# Shaping a helical minibinder against ribosomal protein uL22

A protein surface that mixes greasy and charged side chains poses a double problem: a binder must cover the hydrocarbon while leaving the neighboring charges either paired or wet. The site studied here, on the large ribosomal subunit protein uL22 from an unclassified Candidatus Omnitrophota bacterium, is such a surface, with methionines and leucines set among mostly basic residues. All structures were predicted, and every effect on binding was judged from a model's assessment of the interface rather than measured.

Target sequence: MITRASARYVRISPRKTRKVMDMVRGMSVVKAEALLSHLSKRPCLYIKRVLKSAVDSADKLFHIPASSLYISLIKADQGPIIKRFKAASMGRAGEFLHRTSHIIIELDKIKVPERKVTVKTGKTEKEVQIKKKQTTRRTERK

Starting binder, 68 residues: QHPSYEELMERRQFIMEFIGDIWRIPSPAKRVEMFTILKEGVRDPYMRRVISANIAQAKRDLAAELAQ

The predicted pose of the binder on its target:
């Protein structure tokens, strides 16, 4: 875990929030921000804000760019239920339960597969391998 | 309580809403990009096929735009 950000007492239900969280869990920060930016649902706004906070912290504290980060943990814990009272003109008062959430996002560094080094060497490896073959063939021909 | 079936249908409905949001993007190239990212976040095999069909249509739209 590189950084963590949270927002407590967010006025949105954990169930609705978790539906978005399930889609972005494990996704790279760049892709998650892109997806969240094109969606106009309220959970996306709160998640994007918390995600940005975690990304800014990683850049500020560890100088790790967003391109190197992925969402290693994202969850919504149930917060307090807020009772809101709305006067109903038809008699019995309308009682509404406003659920809240605690949004937690943790970022970690994208594991660099050994293939990343191979891919960089792959293009250079093709050119270097051609040059090595020519040099090696002269040595082996001996 | 019917958490598995109702939960599945709610998840699919929610994904359909995202698909609708992506279709509101004017650029076919951007729609291809966004549908591809959406597919990476969806594990339901049925919905992955639905998203793949939308990717294919967005790619056809992009090809048609470039052919102008």
């Amino acid at each position: 875990m590189i950084t963590r950000a949270s927002a407590r007492y967010v006025r949105i239900s954990p169930r609705k929030t978790r539906k978005v969280m399930d889609m972005v869990r494990g996704m790279s920060v760049v892709k998650a921000e892109a997806l969240l930016s094109h969606l106009s649902k309220r959970p996306c706004l709160y998640i994007k804000r918390v995600l940005k906070s975690a990304v800014d912290s990683a850049d500020k504290l560890f100088h790790i760019p967003a391109s190197s980060l992925y969402i290693s943990l994202i969850k919504a814990d149930q917060g307090p239920i807020i009772k809101r009272f709305k006067a109903a003109s038809m008699g019995r008062a309308g009682e509404f339960l406003h659920r809240t959430s605690h949004i937690i996002i943790e970022l970690d560094k994208i594991k660099v597969p050994e293939r990343k080094v191979t891919v960089k060497t792959g293009k250079t490896e093709k050119e270097v391998q051609i040059k090595k073959k020519q040099t090696t063939r002269r040595t082996e021909r001996k | 309580q019917h958490p598995s079936y109702e939960e599945l249908m709610e998840r699919r409905q929610f994904i359909m809403e995202f698909i609708g949001d992506i279709w509101r993007i004017p650029s076919p190239a951007k729609r291809v990009e966004m549908f591809t990212i959406l597919k990476e976040g969806v594990r339901d095999p049925y919905m992955r096929r639905v998203i793949s069909a939308n990717i294919a249509q967005a790619k056809r739209d992009l090809a048609a735009e470039l052919a102008q």

Each variant was compared with the template, the highest-ranking design at that point. Mutations always refer to the binder, and the residues they contact belong to the target.

## The edges of the site

The first variant combined E10D and K30V. On the binder's first helix, E10 had formed salt bridges with target R15 and K19; on the second, K30 had rested against target H38. The variant ranked better and became the template. D10 kept only the K19 bridge, and V30 hardly reached H38. Removing a positive charge near a basic surface may have helped, but the two effects could not be separated.

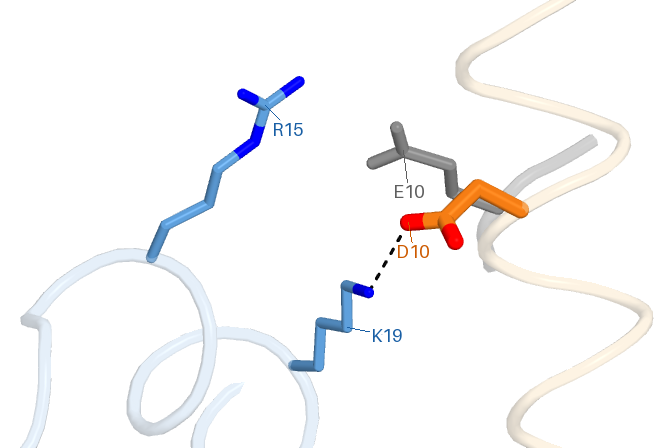
E10D beside target R15 and K19, with the old side chain in gray, the new one in orange and target residues in blue. Each close-up shows one of several predicted models, with close polar atoms joined by dashes; the text goes by what most predictions agree on, which may be fewer bonds.

E7D shortened a first-helix glutamate that had no consistent partner. The ranking was essentially unchanged, and the mutation was not kept. D7 did form a salt bridge with target R15, but an exposed ion pair may gain little over contact with water.

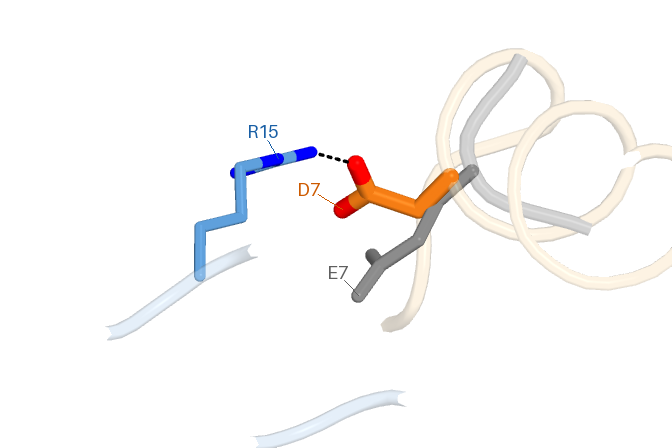
E7D with target R15.

## The central patch and its borders

D21A and G41V were introduced together. Binder D21, on the first helix, had hydrogen-bonded to target S40, including its backbone, while G41, on the second, had grazed target D22, M23 and M27. This variant ranked far worse. It could not be placed reliably on the target; lost hydrogen bonds, crowding by valine, or both could have been responsible.

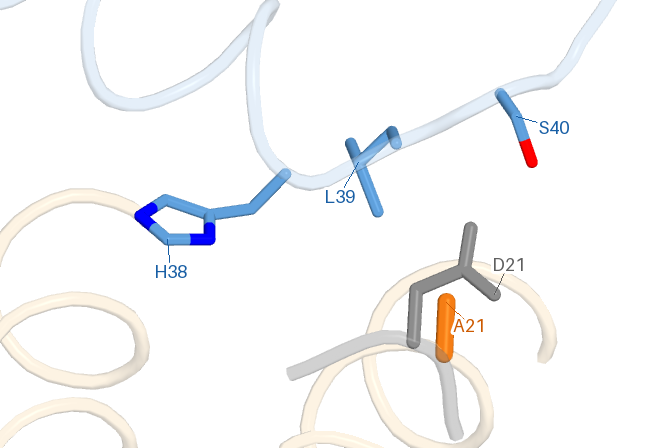
D21A with target H38, L39 and S40.

The pair F14Y and F18R altered two rings on the first helix. F14 had lain against target K19 and V20, and F18 against M23, L39, K41 and C44. The result ranked far worse, with no dependable binding arrangement. An arginine would plausibly be unwelcome among nonpolar groups and beside a lysine, although the tyrosine may also have contributed.

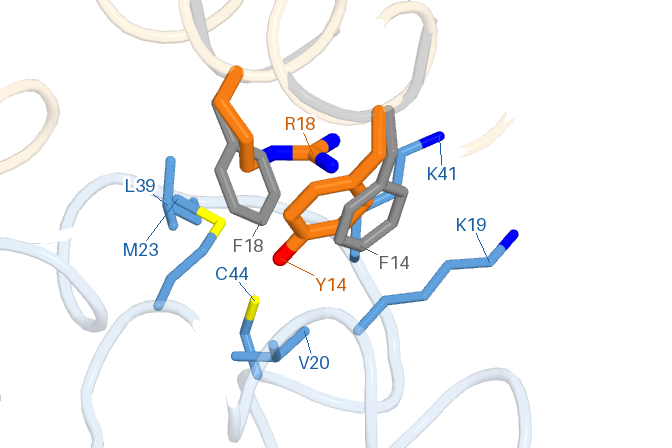
F18R and F14Y, laid onto the earlier design's pose, with target K19, V20, M23, L39, K41 and C44.

G41F alone put a ring where glycine had skimmed target D22, M23 and M27. It ranked far worse. F41 met target G26 and M27, but the binder shifted and its E40 stopped lying against target K31. The helix probably approached too closely here to accommodate a bulky side chain.

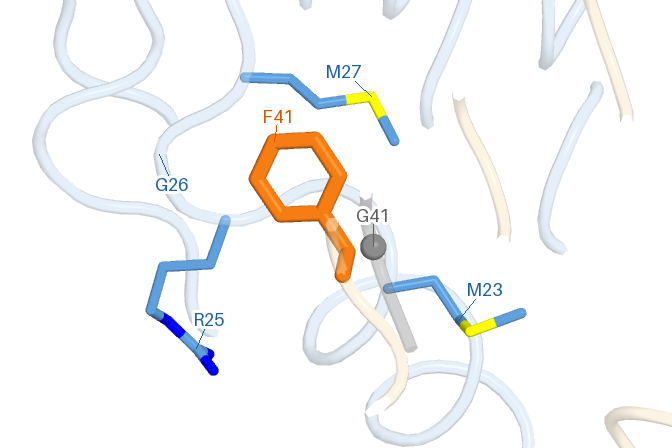
G41F with target M23, R25, G26 and M27.

F18W enlarged the ring that had touched target M23, L39, K41 and C44, and the variant ranked worse. Tryptophan retained M23 and L39 and reached L35, hydrogen-bonding to its backbone, but gave up K41 and C44. The larger ring apparently could not sit as phenylalanine had.

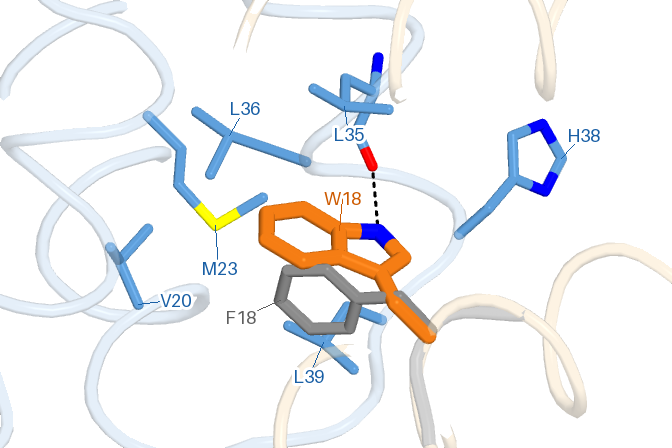
F18W, with the old binder laid onto the new pose, beside target V20, M23, L35, L36, H38 and L39.

D21S was paired with E40V, replacing the aspartate bonded to target S40 and a second-helix glutamate salt-bridged to target K31. Together they ranked worse. S21 hydrogen-bonded to target H38 instead, V40 leaned on M27, and several other contacts rearranged. Giving up two acids against a basic target may have cost more than the new contacts returned.

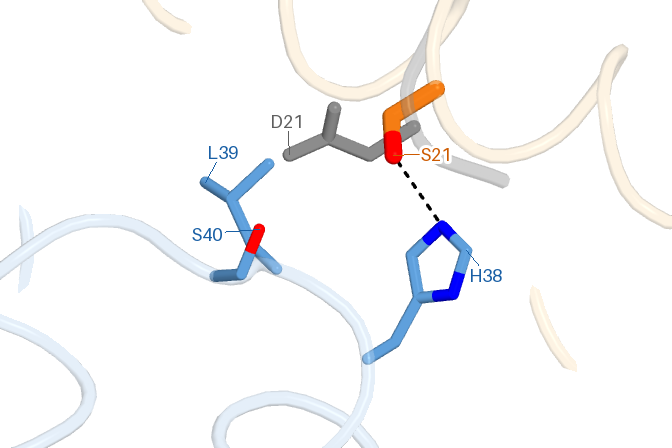
D21S with target H38, L39 and S40.

## The face of the second helix

Binder M34 had lain across target A34 and H38. Its replacement in M34Q ranked far worse. Glutamine still touched H38 and hydrogen-bonded to the backbone of A34, while binder D21 lost its bond to the target S40 backbone. A polar amide was probably a poor substitute for methionine in a partly buried spot.

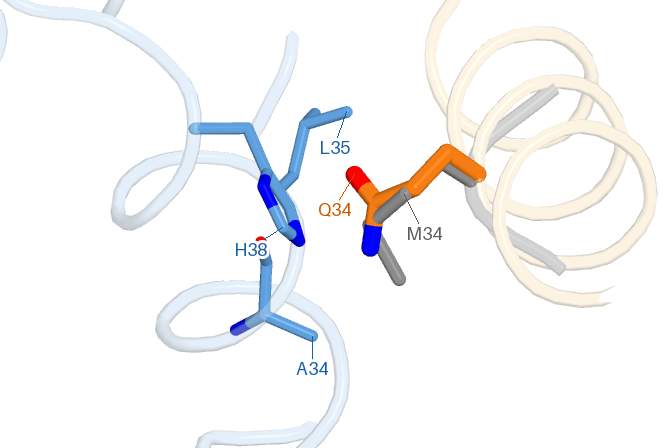
M34Q with target A34, L35 and H38.

I37W replaced an isoleucine nestled among target M27, K31 and L35. This variant ranked worse. W37 touched K31 and A34 but neither M27 nor L35, and binder L38 parted from target M23. The broad indole seemed unable to fill the space that had suited a compact side chain.

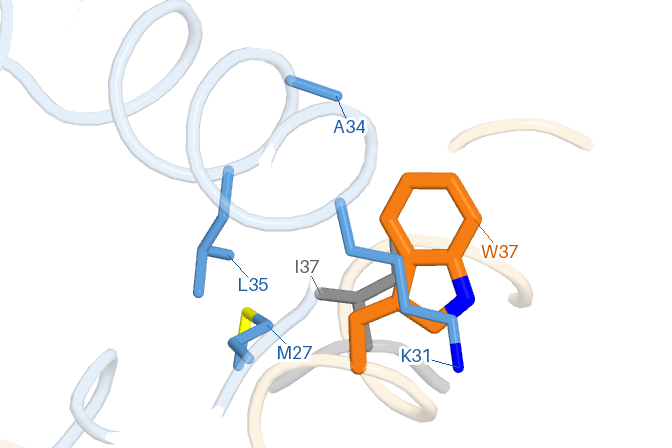
I37W with target M27, K31, A34 and L35.

M34I put a branched side chain in place of the methionine against target A34 and H38. It ranked better and was carried forward in the template. Isoleucine kept the same partners, and binder L38 lost touch with target M23, so the contacts did not explain the gain. A less flexible side chain that stayed nonpolar may have fitted more economically.

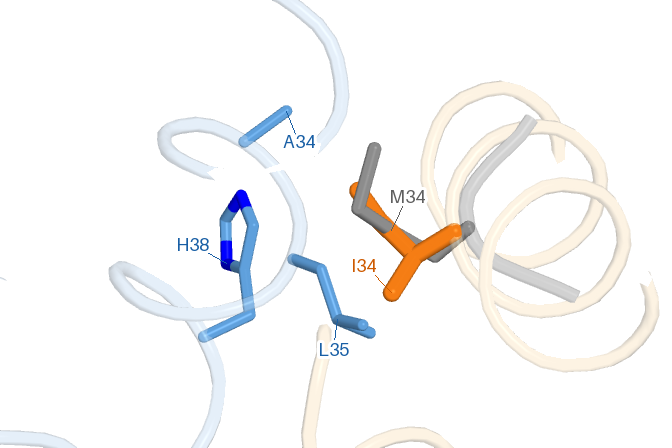
M34I with target A34, L35 and H38.

## Around the target's M23

R11I and G41E removed a first-helix salt bridge to target D22 and replaced the glycine close to D22, M23 and M27. The combination ranked far worse, and the model found no convincing placement for it. Crowding at position 41 would fit the earlier variants, perhaps compounded by repulsion from D22, but R11I was not tested separately.

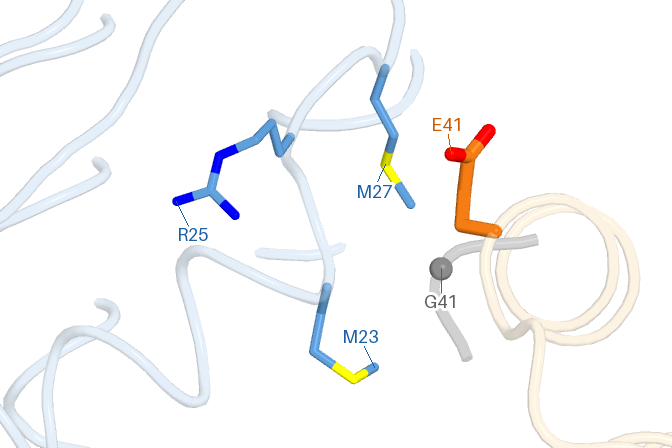
G41E with target M23, R25 and M27.

R11M changed only the arginine paired with target D22. It ranked about level with the template and was set aside. Methionine settled against target K19 and M23, suggesting that nonpolar contact could compensate for the lost salt bridge.

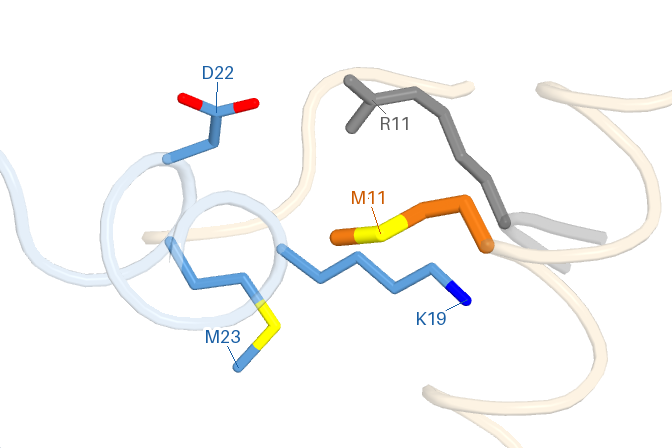
R11M with target K19, D22 and M23.

With F18D, an acid replaced the ring that had contacted target M23, L39, K41 and C44. The design ranked far worse and had no trustworthy docked structure. Despite the nearby lysine, burying a short carboxylate against this largely nonpolar patch was probably too costly.

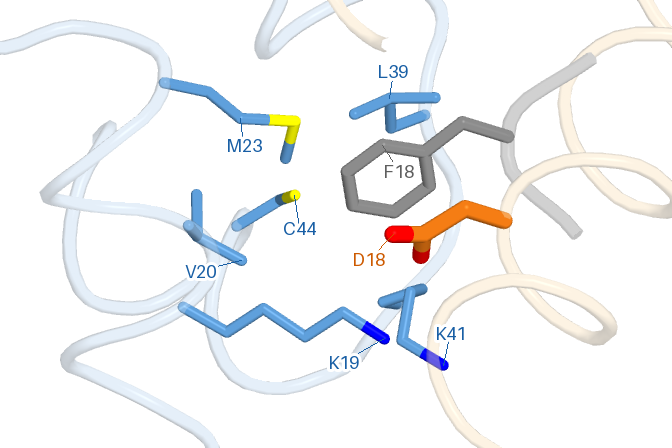
F18D with target K19, V20, M23, L39, K41 and C44.

E17Q and F18Q placed amides at the same ring position and at the adjacent glutamate, which had lain along target K41. The variant ranked neither better nor worse, leaving the template in place. Q17 scarcely touched K41, Q18 retained M23 and L39, and binder F14 gained contact with M23. Position 18 thus seemed able to accept a neutral side chain of moderate size, at least in this pairing.

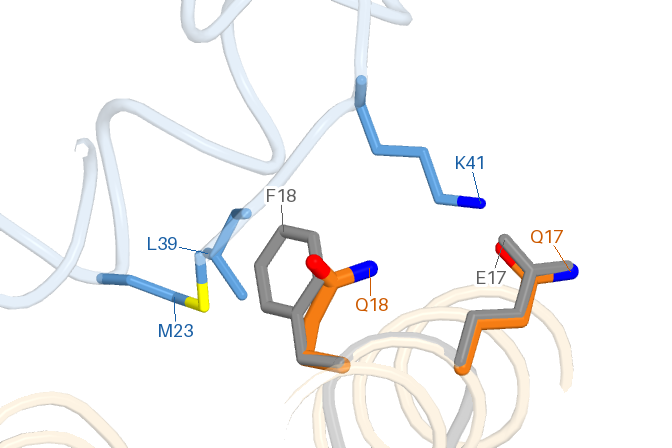
F18Q and E17Q, with the old binder laid onto the new pose, beside target M23, L39 and K41.

## The basic rim and neighboring contacts

F14L exchanged the ring against target K19 and V20 for an aliphatic group. The variant ranked better and took over as the template. L14 touched K19 and K41, while binder R11 gained contact with target K19 and binder I34 with target L35. Leucine may have suited the lysines' hydrocarbon stems and let both helices settle more closely.

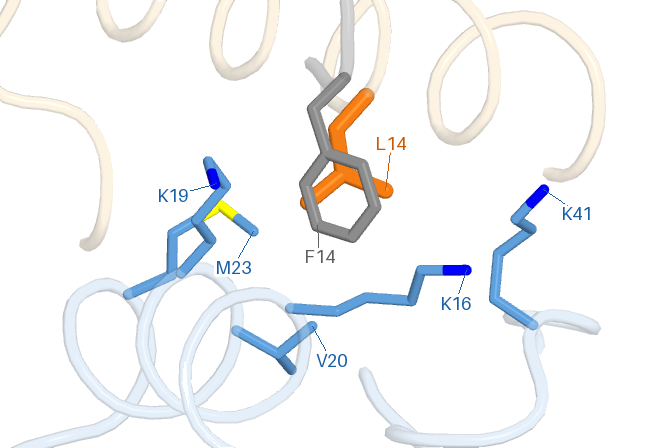
F14L with target K16, K19, V20, M23 and K41.

I15A and D21Y came next, both on the first helix. I15 had no lasting target contact, whereas D21 had touched target L39 and hydrogen-bonded to S40. The pair ranked worse. A15 just brushed target M23, and Y21 lay against S40 and K41 without the hydrogen bonds. Their loss was a plausible cause, though trimming I15 could also have loosened the binder's fold.

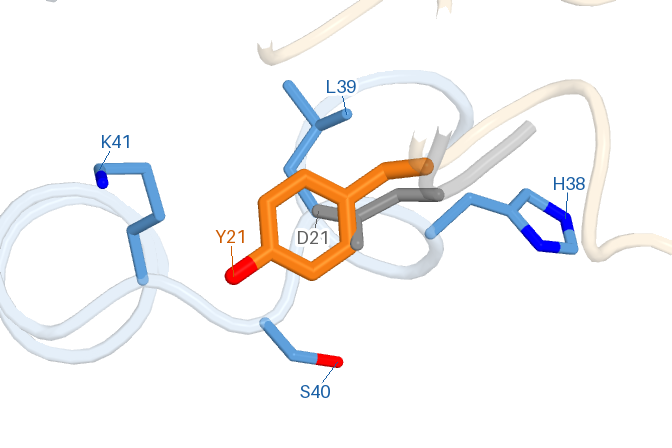
D21Y with target H38, L39, S40 and K41.

E17D and I34Y changed the glutamate salt-bridged to target K41 and the isoleucine against target A34, L35 and H38. This variant ranked far worse. D17 preserved the bridge, while Y34 kept A34 and H38 but lost L35. Tyrosine's bulk and polar tip made it the likelier culprit, although neither mutation was isolated.

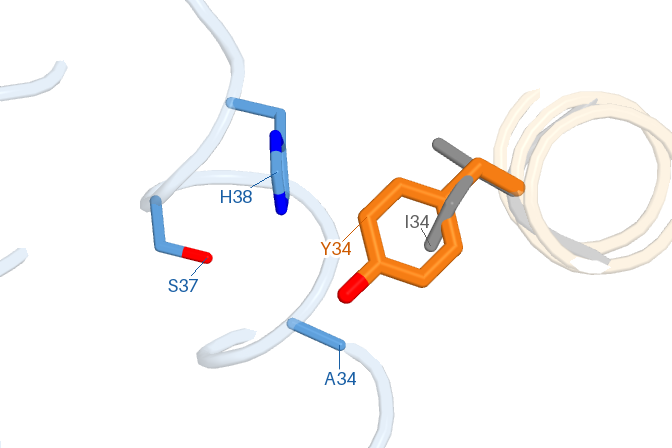
I34Y, with the old binder laid onto the new pose, beside target A34, S37 and H38.

## What the site asks of a binder

The best design carried E10D, F14L, K30V and M34I. It ranked far better than the starting binder, and its interface was predicted with confidence.

Final sequence: QHPSYEELMDRRQLIMEFIGDIWRIPSPAVRVEIFTILKEGVRDPYMRRVISANIAQAKRDLAAELAQ

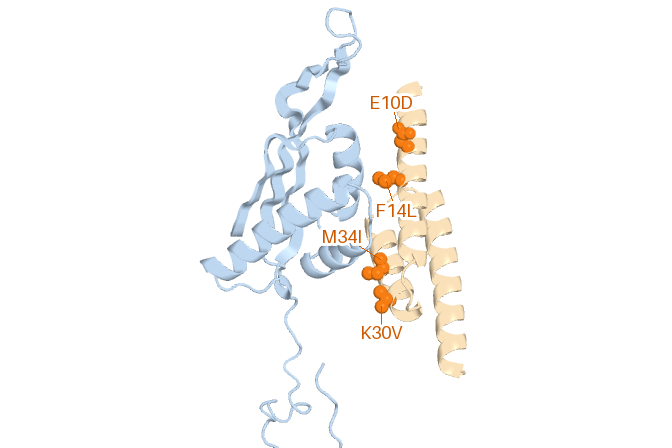
The final complex, with the target in pale blue, the binder in pale orange and side chains that differ from the start as orange spheres.

The predictions favored a nonpolar center built from moderately sized side chains. On the binder's first helix, leucine was preferred at 14, against target K19 and K41. Position 18, over target M23 and L39, suited phenylalanine and tolerated glutamine alongside E17Q. On the second helix, isoleucines at 34 and 37, together with L38, covered target L35 and its surroundings, and glycine at 41 appeared necessary for a close approach.

Around this center, the favored design paired binder D10, E17 and E40 with target R15, K41 and K31, and bonded binder D21 to target S40. Every variant lacking D21 ranked lower, though each carried a second mutation. Position 11 accepted arginine or methionine. The predictions argued against charge at 18, polar groups at 34, tryptophan at 18 or 37, and added bulk at 41, even where such changes created new contacts.